# Tuning a minibinder against a Nocardia DUF397 protein

The starting design is a 69-residue helical minibinder, and its target is a DUF397 domain-containing protein from Nocardia, possibly just one domain of it. All the structures and effects here come from computer prediction, and none from measurement.

Target sequence: MRNENVPRYRPDTGYTKSSFSEGGGNCVEVKFANECVLIRDSKYTGPADEQPTLPIPAASWPLFLDLILSGESGTLDSGVTIVVHPDRRATITAADVTLDYTPDEWDAFTKGVADGQFAHT

Starting design: QQQQHQLQGLSLAEQPAWVRAMLRILRKMKRKIEREKEKATDSDKEILENFGRNVQRNIEEYERNLAQQ

The binder's second helix lies along the target helix carrying Pro62, Leu65, Asp66 and Leu69. Its third helix reaches target Phe20, Asp115 and the tail at Ala119 and Thr121. Nearer the binder's N-terminus, Gly9 hydrogen-bonds to target Asn34, and Leu12 rests on target Ala58 and His120.

## 1. P16R+W18F+N58L

Binder Pro16 has no stable target contact, Trp18 sits on target Pro62, and Asn58 grazes target Gly116. Introduce these mutations and what you get is a decline in predicted binding. The variant cannot be placed reliably on the target, so no single mutation can be blamed. The starting design stays.

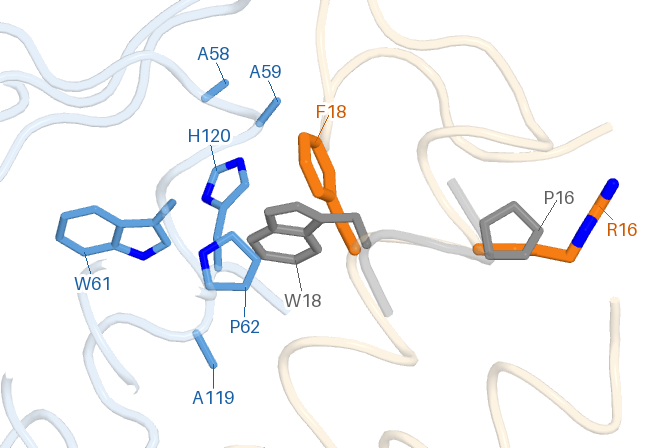
W18F and P16R overlaid on the earlier pose near target Trp61 and Pro62, with old side chains gray, new ones orange and target residues blue. These views use one predicted model apiece and draw its polar contacts as dashes; some don't hold up in repeat predictions, and the text doesn't count them.

## 2. Q2H+I47L+N50R

None of the three original binder residues holds a steady contact with the target. The short version: much better predicted binding.

Leu47 now packs against target Phe20, and Arg50 lies against target Asp115 and forms a salt bridge with it. His2 stays out of contact, and binder Tyr62 loses its packing on target Thr121. Extra hydrophobic contact and a charge pair plausibly explain the gain, though the credit belongs to the set. All three mutations carry forward.

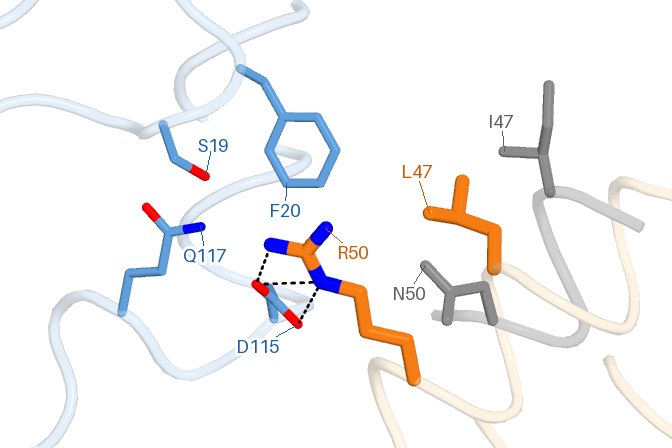
N50R and I47L with target Phe20 and Asp115.

## 3. L10Y+R24V+I25W

Binder Leu10 and Arg24 only brush target Asn34 and Leu63, respectively, while Ile25 packs on target Pro62 and Asp66. Following these mutations, the modelled complex shows severely impaired binding.

Tyr10 and Val24 make no lasting contact. Trp25 extends to target Leu65, Leu69 and Val113, but other binder residues let go: Trp18 of target Pro62, Met22 of Leu65, and Lys32 of the Leu69 backbone. The big indole may disturb how the helices meet, although it is not tested alone.

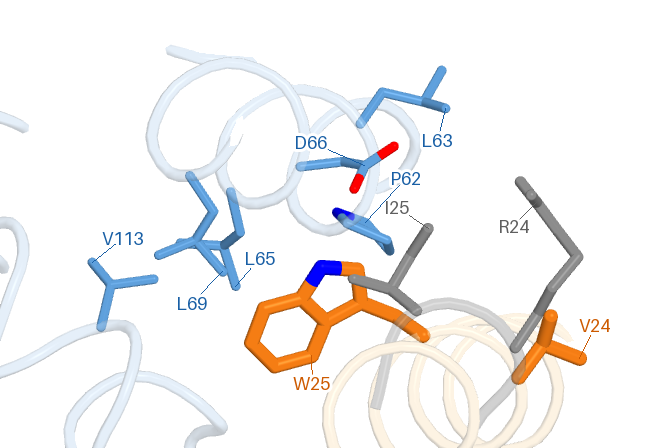
I25W and R24V with target Pro62, Leu65, Asp66, Leu69 and Val113.

## 4. F51A

Binder Phe51 packs against target Phe20, Ala114 and Asp115. Cut it back to alanine and predicted binding worsens sharply, with no dependable pose left. A methyl group presumably cannot fill the space the ring occupies between those residues.

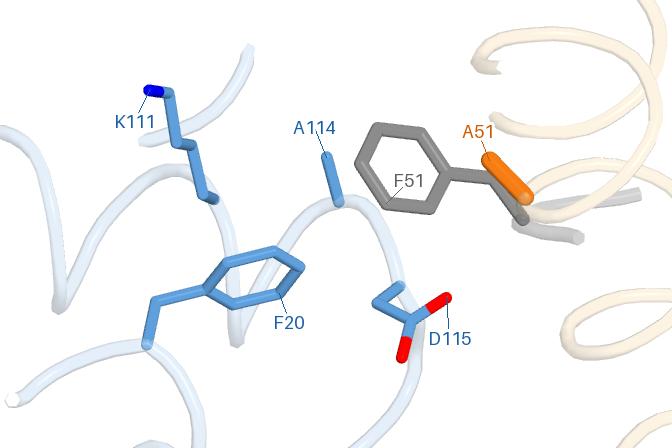
F51A with target Phe20, Lys111, Ala114 and Asp115.

## 5. K32E

Binder Lys32 hydrogen-bonds to the backbone of target Leu69. The affinity forecast for K32E is a steep decline from the best design so far. No convincing complex emerges. One reasonable reading is that a negative carboxylate is unwelcome beside backbone carbonyl oxygens, on a target helix that also carries Asp66.

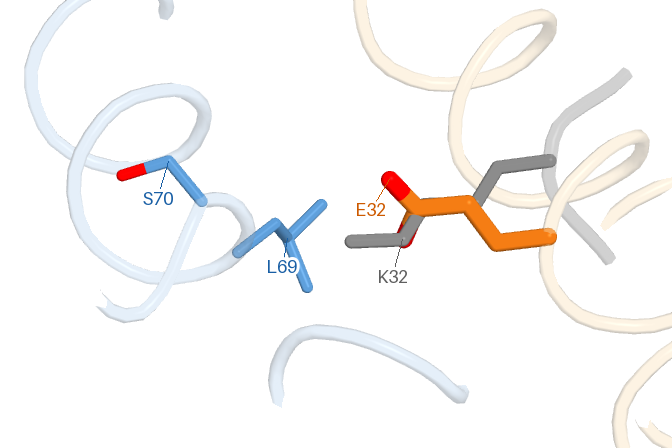
K32E with target Leu69 and Ser70.

## 6. M29H

Binder Met29 rests against target Leu69 and Ala114. Introduced into this binder, M29H is a large improvement for predicted binding.

His29 keeps that packing and adds a hydrogen bond to the backbone of target Ala114. The imidazole seems to suit a spot offering both nonpolar surface and an exposed backbone group, which methionine can only partly use. Binder Arg50 also gains packing on target Phe20, and Asn58 on target Ala119 and Thr121. This becomes the best design so far.

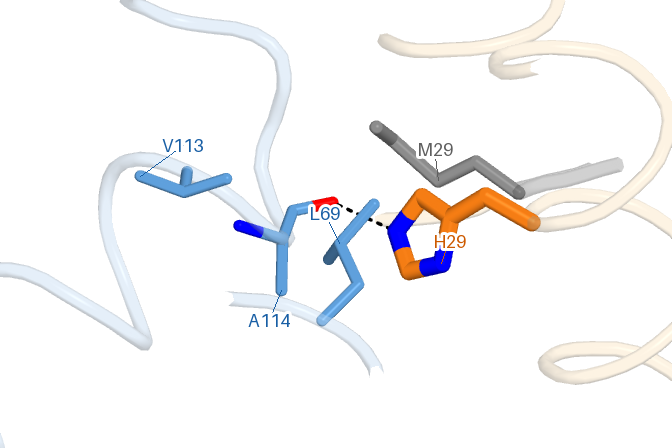
M29H with target Leu69, Val113 and Ala114.

## 7. I25L+L26E+Y62W

Binder Ile25 sits on target Pro62 and Asp66, and Leu26 skims target Ala119. Tyr62 hydrogen-bonds to the backbone of target Ala119 and His120 and leans on Thr121. Make these swaps and you get no real shift in computed binding.

Leu25 adds target Leu65, Glu26 remains marginal, and Trp62 trades the hydrogen bonds for packing on target His120 and Thr121. Gains and losses may cancel. The variant is not kept.

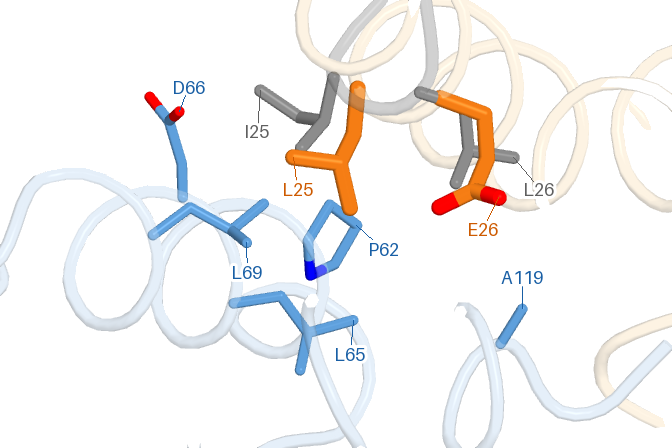
I25L and L26E with target Pro62, Leu65, Asp66 and Ala119.

## 8. A21S+H29M+L47I

Binder Ala21 touches target Pro62, Leu47 touches target Phe20, and His29 packs on target Leu69 and Ala114 while bonding to the latter's backbone. In short: binding is expected to be much worse.

The variant has no trustworthy pose. Losing His29 is the natural suspect given variant 6, but the other mutations may contribute.

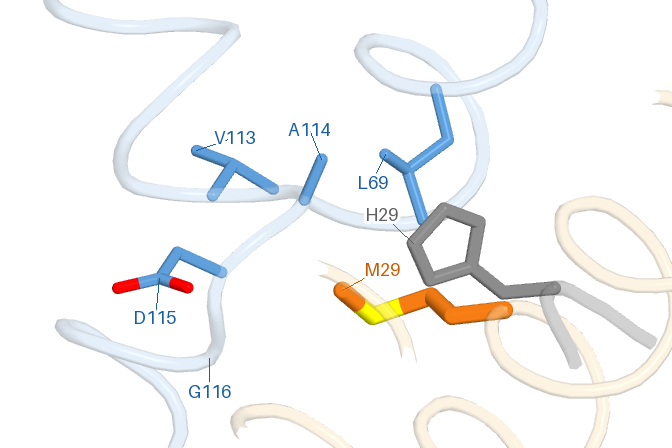
H29M with target Leu69, Ala114 and Asp115.

## 9. F51W

Binder Phe51 now contacts target Phe20, Lys111, Ala114 and Asp115. Following F51W, predicted binding is essentially unchanged.

Trp51 loses target Phe20 but holds the rest. Set beside the alanine result, this suggests the site needs bulk and accepts either ring. Phe51 stays.

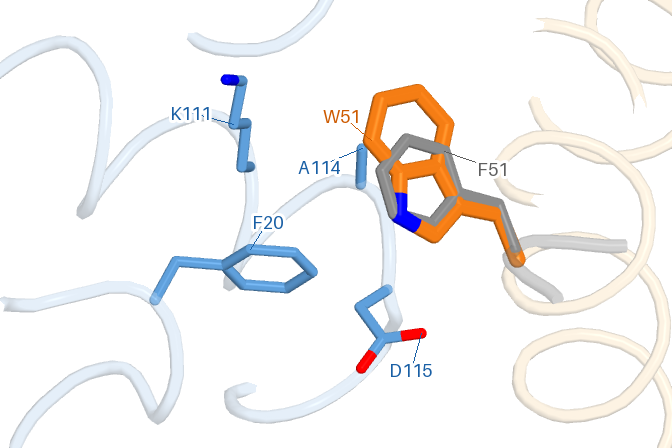
F51W with target Phe20, Lys111, Ala114 and Asp115.

## 10. A21N+K28P+I33R

Binder Ala21 lies against target Pro62, Lys28 forms a salt bridge with target Asp66, and Ile33 just reaches target Ala114. With these mutations together, expected binding worsens drastically.

The prediction settles on no clear arrangement. Proline would remove the charge pair and probably distort the second helix, though its effect cannot be separated from the others.

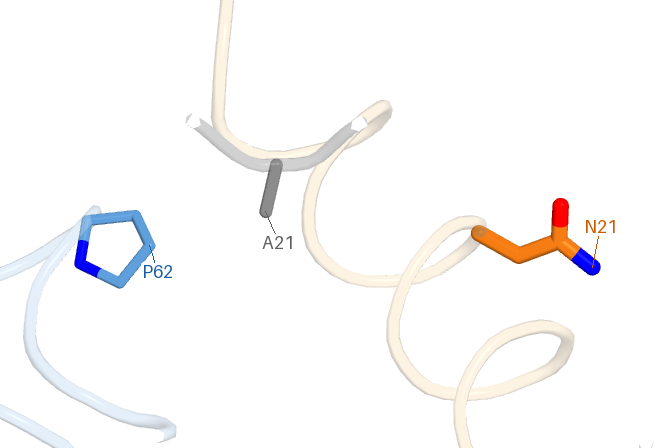
A21N overlaid on the earlier pose beside target Pro62.

## 11. W18F

Binder Trp18 packs on target Pro62 and hydrogen-bonds to the backbone of target Ala58. For W18F alone, predicted affinity shows no real departure from the best design so far.

Phe18 gives up the hydrogen bond and packs on target Trp61 and Pro62, so an aromatic face appears sufficient. That hints that the trouble in variant 1 involves P16R or N58L, although the background differs. Trp18 is retained.

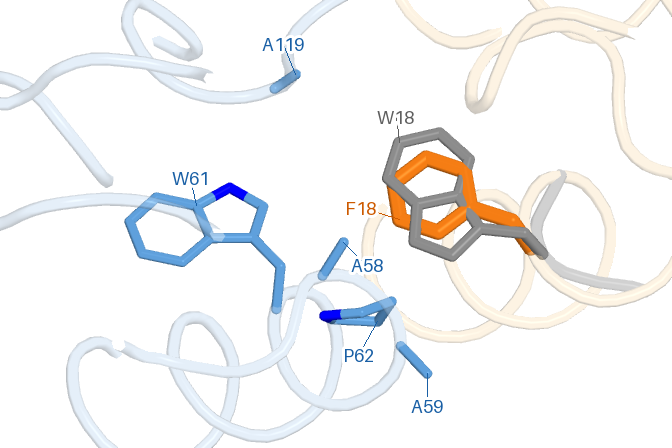
W18F with target Ala58, Trp61 and Pro62.

## 12. R50Q

Binder Arg50 lies against target Phe20 and Asp115, with a salt bridge to the aspartate. Introduced here, R50Q is a neutral change for modelled binding.

Gln50 hydrogen-bonds to target Asp115 instead. A long hydrogen-bond donor apparently serves without the charge, so the salt bridge looks dispensable in this background. Arg50 stays.

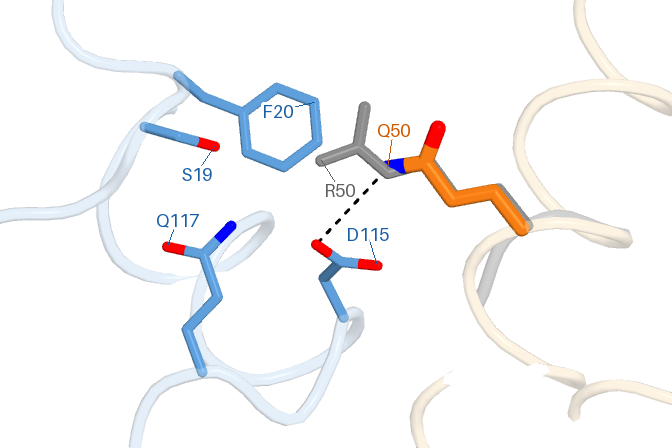
R50Q with target Phe20 and Asp115.

## 13. L12F

Binder Leu12, in the loop before the second helix, rests on target Ala58. Introduce L12F and you get no notable shift in predicted binding. Phe12 touches the same alanine, so the larger ring seems to find nothing more to grip. It is not adopted.

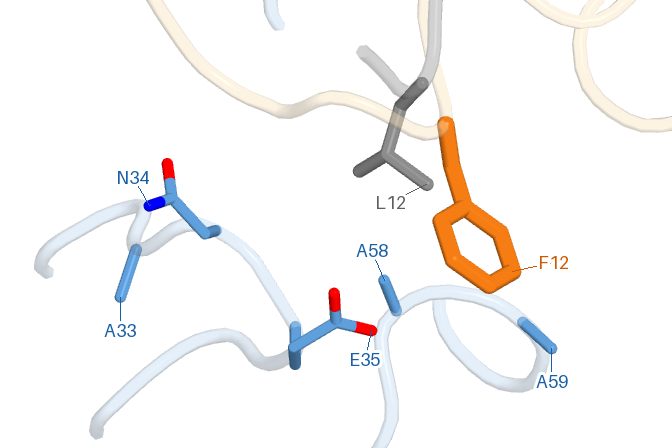
L12F with target Asn34 and Ala58.

## 14. L47K+N54V+E61S

Binder Leu47 packs on target Phe20, Asn54 hydrogen-bonds to target Asp115, and Glu61 lies against target Thr121. The short version: binding is predicted to be far weaker.

No credible binding mode remains. Lysine brings charge to a hydrophobic contact, valine cannot make the side-chain hydrogen bond and favors helices poorly, and serine has less reach. Any of these could matter.

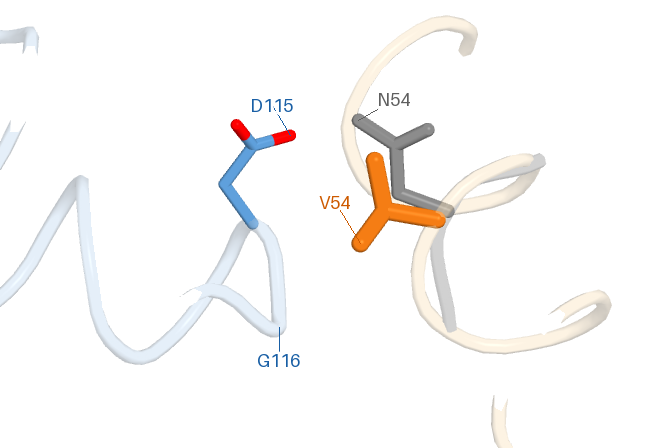
N54V overlaid on the earlier pose near target Asp115 and Gly116.

## 15. K32H

Binder Lys32 donates a hydrogen bond to the backbone of target Leu69. Following K32H, the complex shows about the same computed binding.

His32 has no persistent target contact, and binder Asn58 slips off target Ala119. Since the lysine's bond can go at little cost, the damage from K32E more likely comes from the added negative charge. Lys32 is kept.

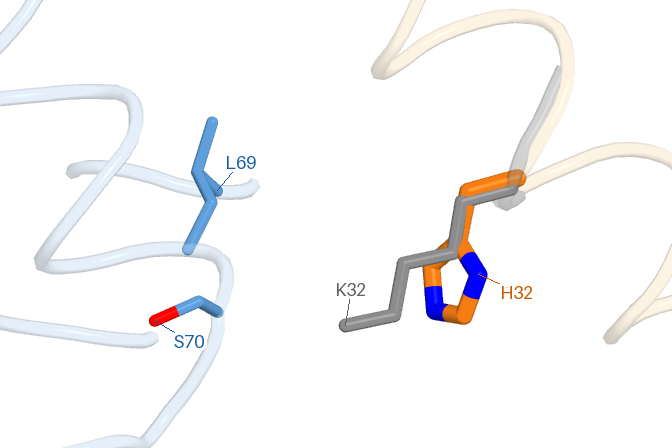
K32H with target Leu69 and Ser70.

## 16. A21S

Binder Ala21 sits against target Pro62. With A21S on its own, predicted binding holds. Ser21 makes the same contact, probably because it is nearly as small, and so is unlikely to explain variant 8 by itself. Ala21 remains.

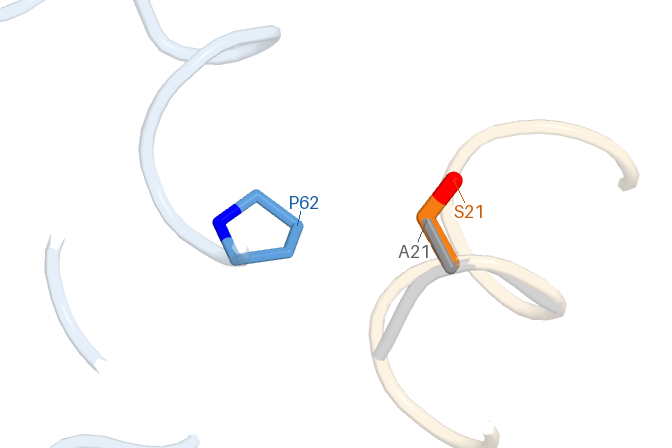
A21S with target Pro62.

## 17. I25L

Binder Ile25 packs on target Pro62 and Asp66. The affinity forecast for I25L is level with the best design so far.

Leu25 picks up target Leu65, while binder Trp18 loses its packing on target Pro62. A similarly sized aliphatic side chain seems to fit but offers no net gain, so Ile25 stays.

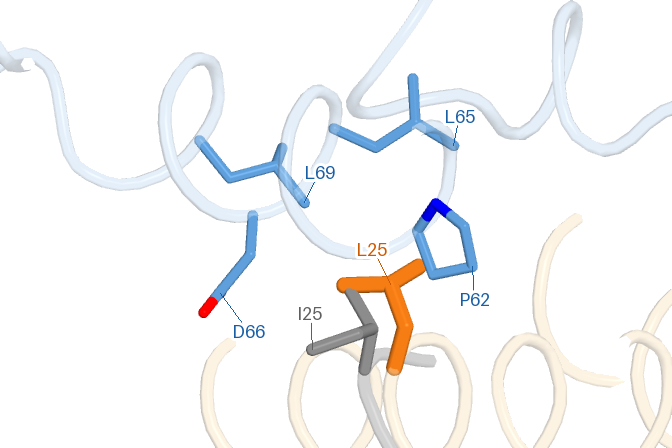
I25L with target Pro62, Leu65 and Asp66.

## 18. L47I

Binder Leu47 lies against target Phe20. Introduced alone, L47I is neutral for predicted binding, and it is not carried forward.

Ile47 still touches target Phe20, but the pose shifts. Binder Leu10 gains target Phe32, Val37 and Ala58, while binder Asn58 loses its packing on target Ala119 and Thr121. The local contact does not explain that movement. With A21S also harmless alone, H29M looks like the main problem in variant 8.

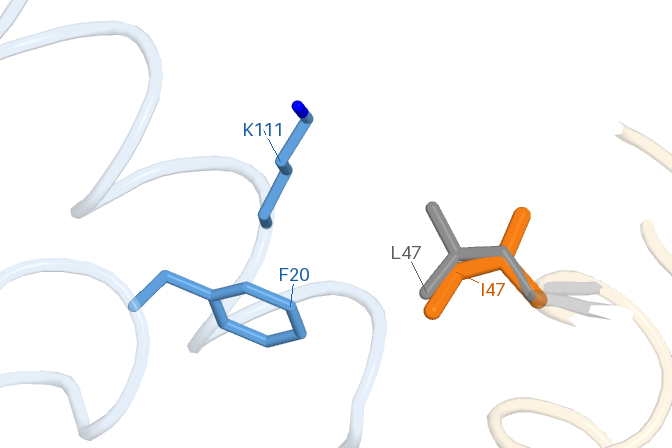
L47I with target Phe20 and Lys111.

## 19. L12V+F51M+E61Q

Binder Leu12 rests on target Ala58, Glu61 on target Thr121, and Phe51 on target Phe20, Lys111, Ala114 and Asp115. Introduce these mutations and what you get is a decline in predicted binding.

Val12 keeps its contact, and Gln61 adds a hydrogen bond to target Thr121. Met51 retains only target Ala114 and Asp115, and binder Arg50 loses its packing on target Phe20 and Asp115. New contacts from binder Leu10 and Ser11 evidently do not compensate. Losing the ring at 51 is a plausible cause, though it is not isolated.

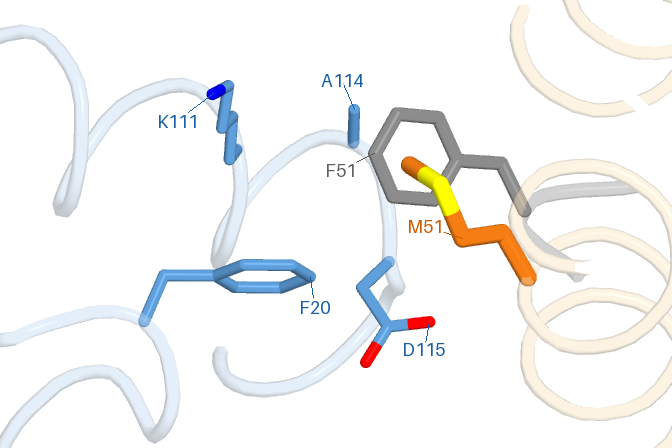
F51M with target Phe20, Lys111, Ala114 and Asp115.

## The best design and what the target wants

The best design overall is variant 6, carrying Q2H+M29H+I47L+N50R. It has a confidently modelled interface and is predicted to bind far better than the start.

Final design: QHQQHQLQGLSLAEQPAWVRAMLRILRKHKRKIEREKEKATDSDKELLERFGRNVQRNIEEYERNLAQQ

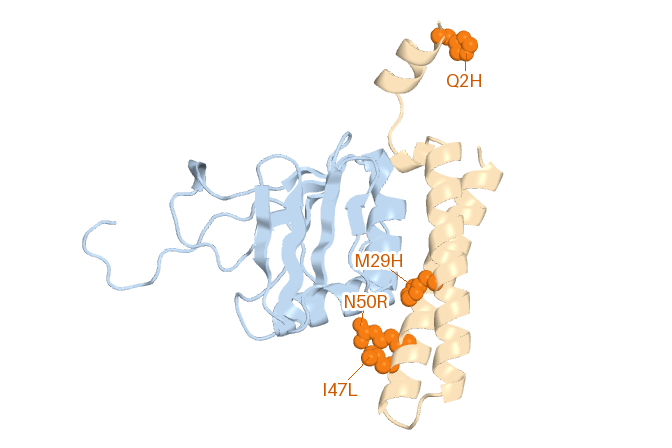
The whole final complex, with the target pale blue, the binder pale orange and side chains that differ from the start as orange spheres.

The predictions most clearly favor two binder positions that meet around target Ala114. Position 29 does best with histidine, which both packs and hydrogen-bonds to the backbone. Position 51 wants a large aromatic, with phenylalanine and tryptophan about equal.

Along the target's Pro62 helix, they favor an aromatic at binder position 18, a small residue at 21, and isoleucine or leucine at 25. On the third helix, they support an aliphatic residue at 47 against target Phe20, and arginine or glutamine at 50 facing target Asp115. Binder Lys28 and Asn54 pair with target Asp66 and Asp115, respectively, and are sensible to keep, though neither is tested alone. Position 12 takes leucine or phenylalanine equally well.

The predictions argue against alanine at binder position 51, glutamate at 32 and a return to methionine at 29. Tryptophan at 25, proline at 28, lysine at 47, methionine at 51 and valine at 54 also deserve caution, but the evidence against them comes only from combinations.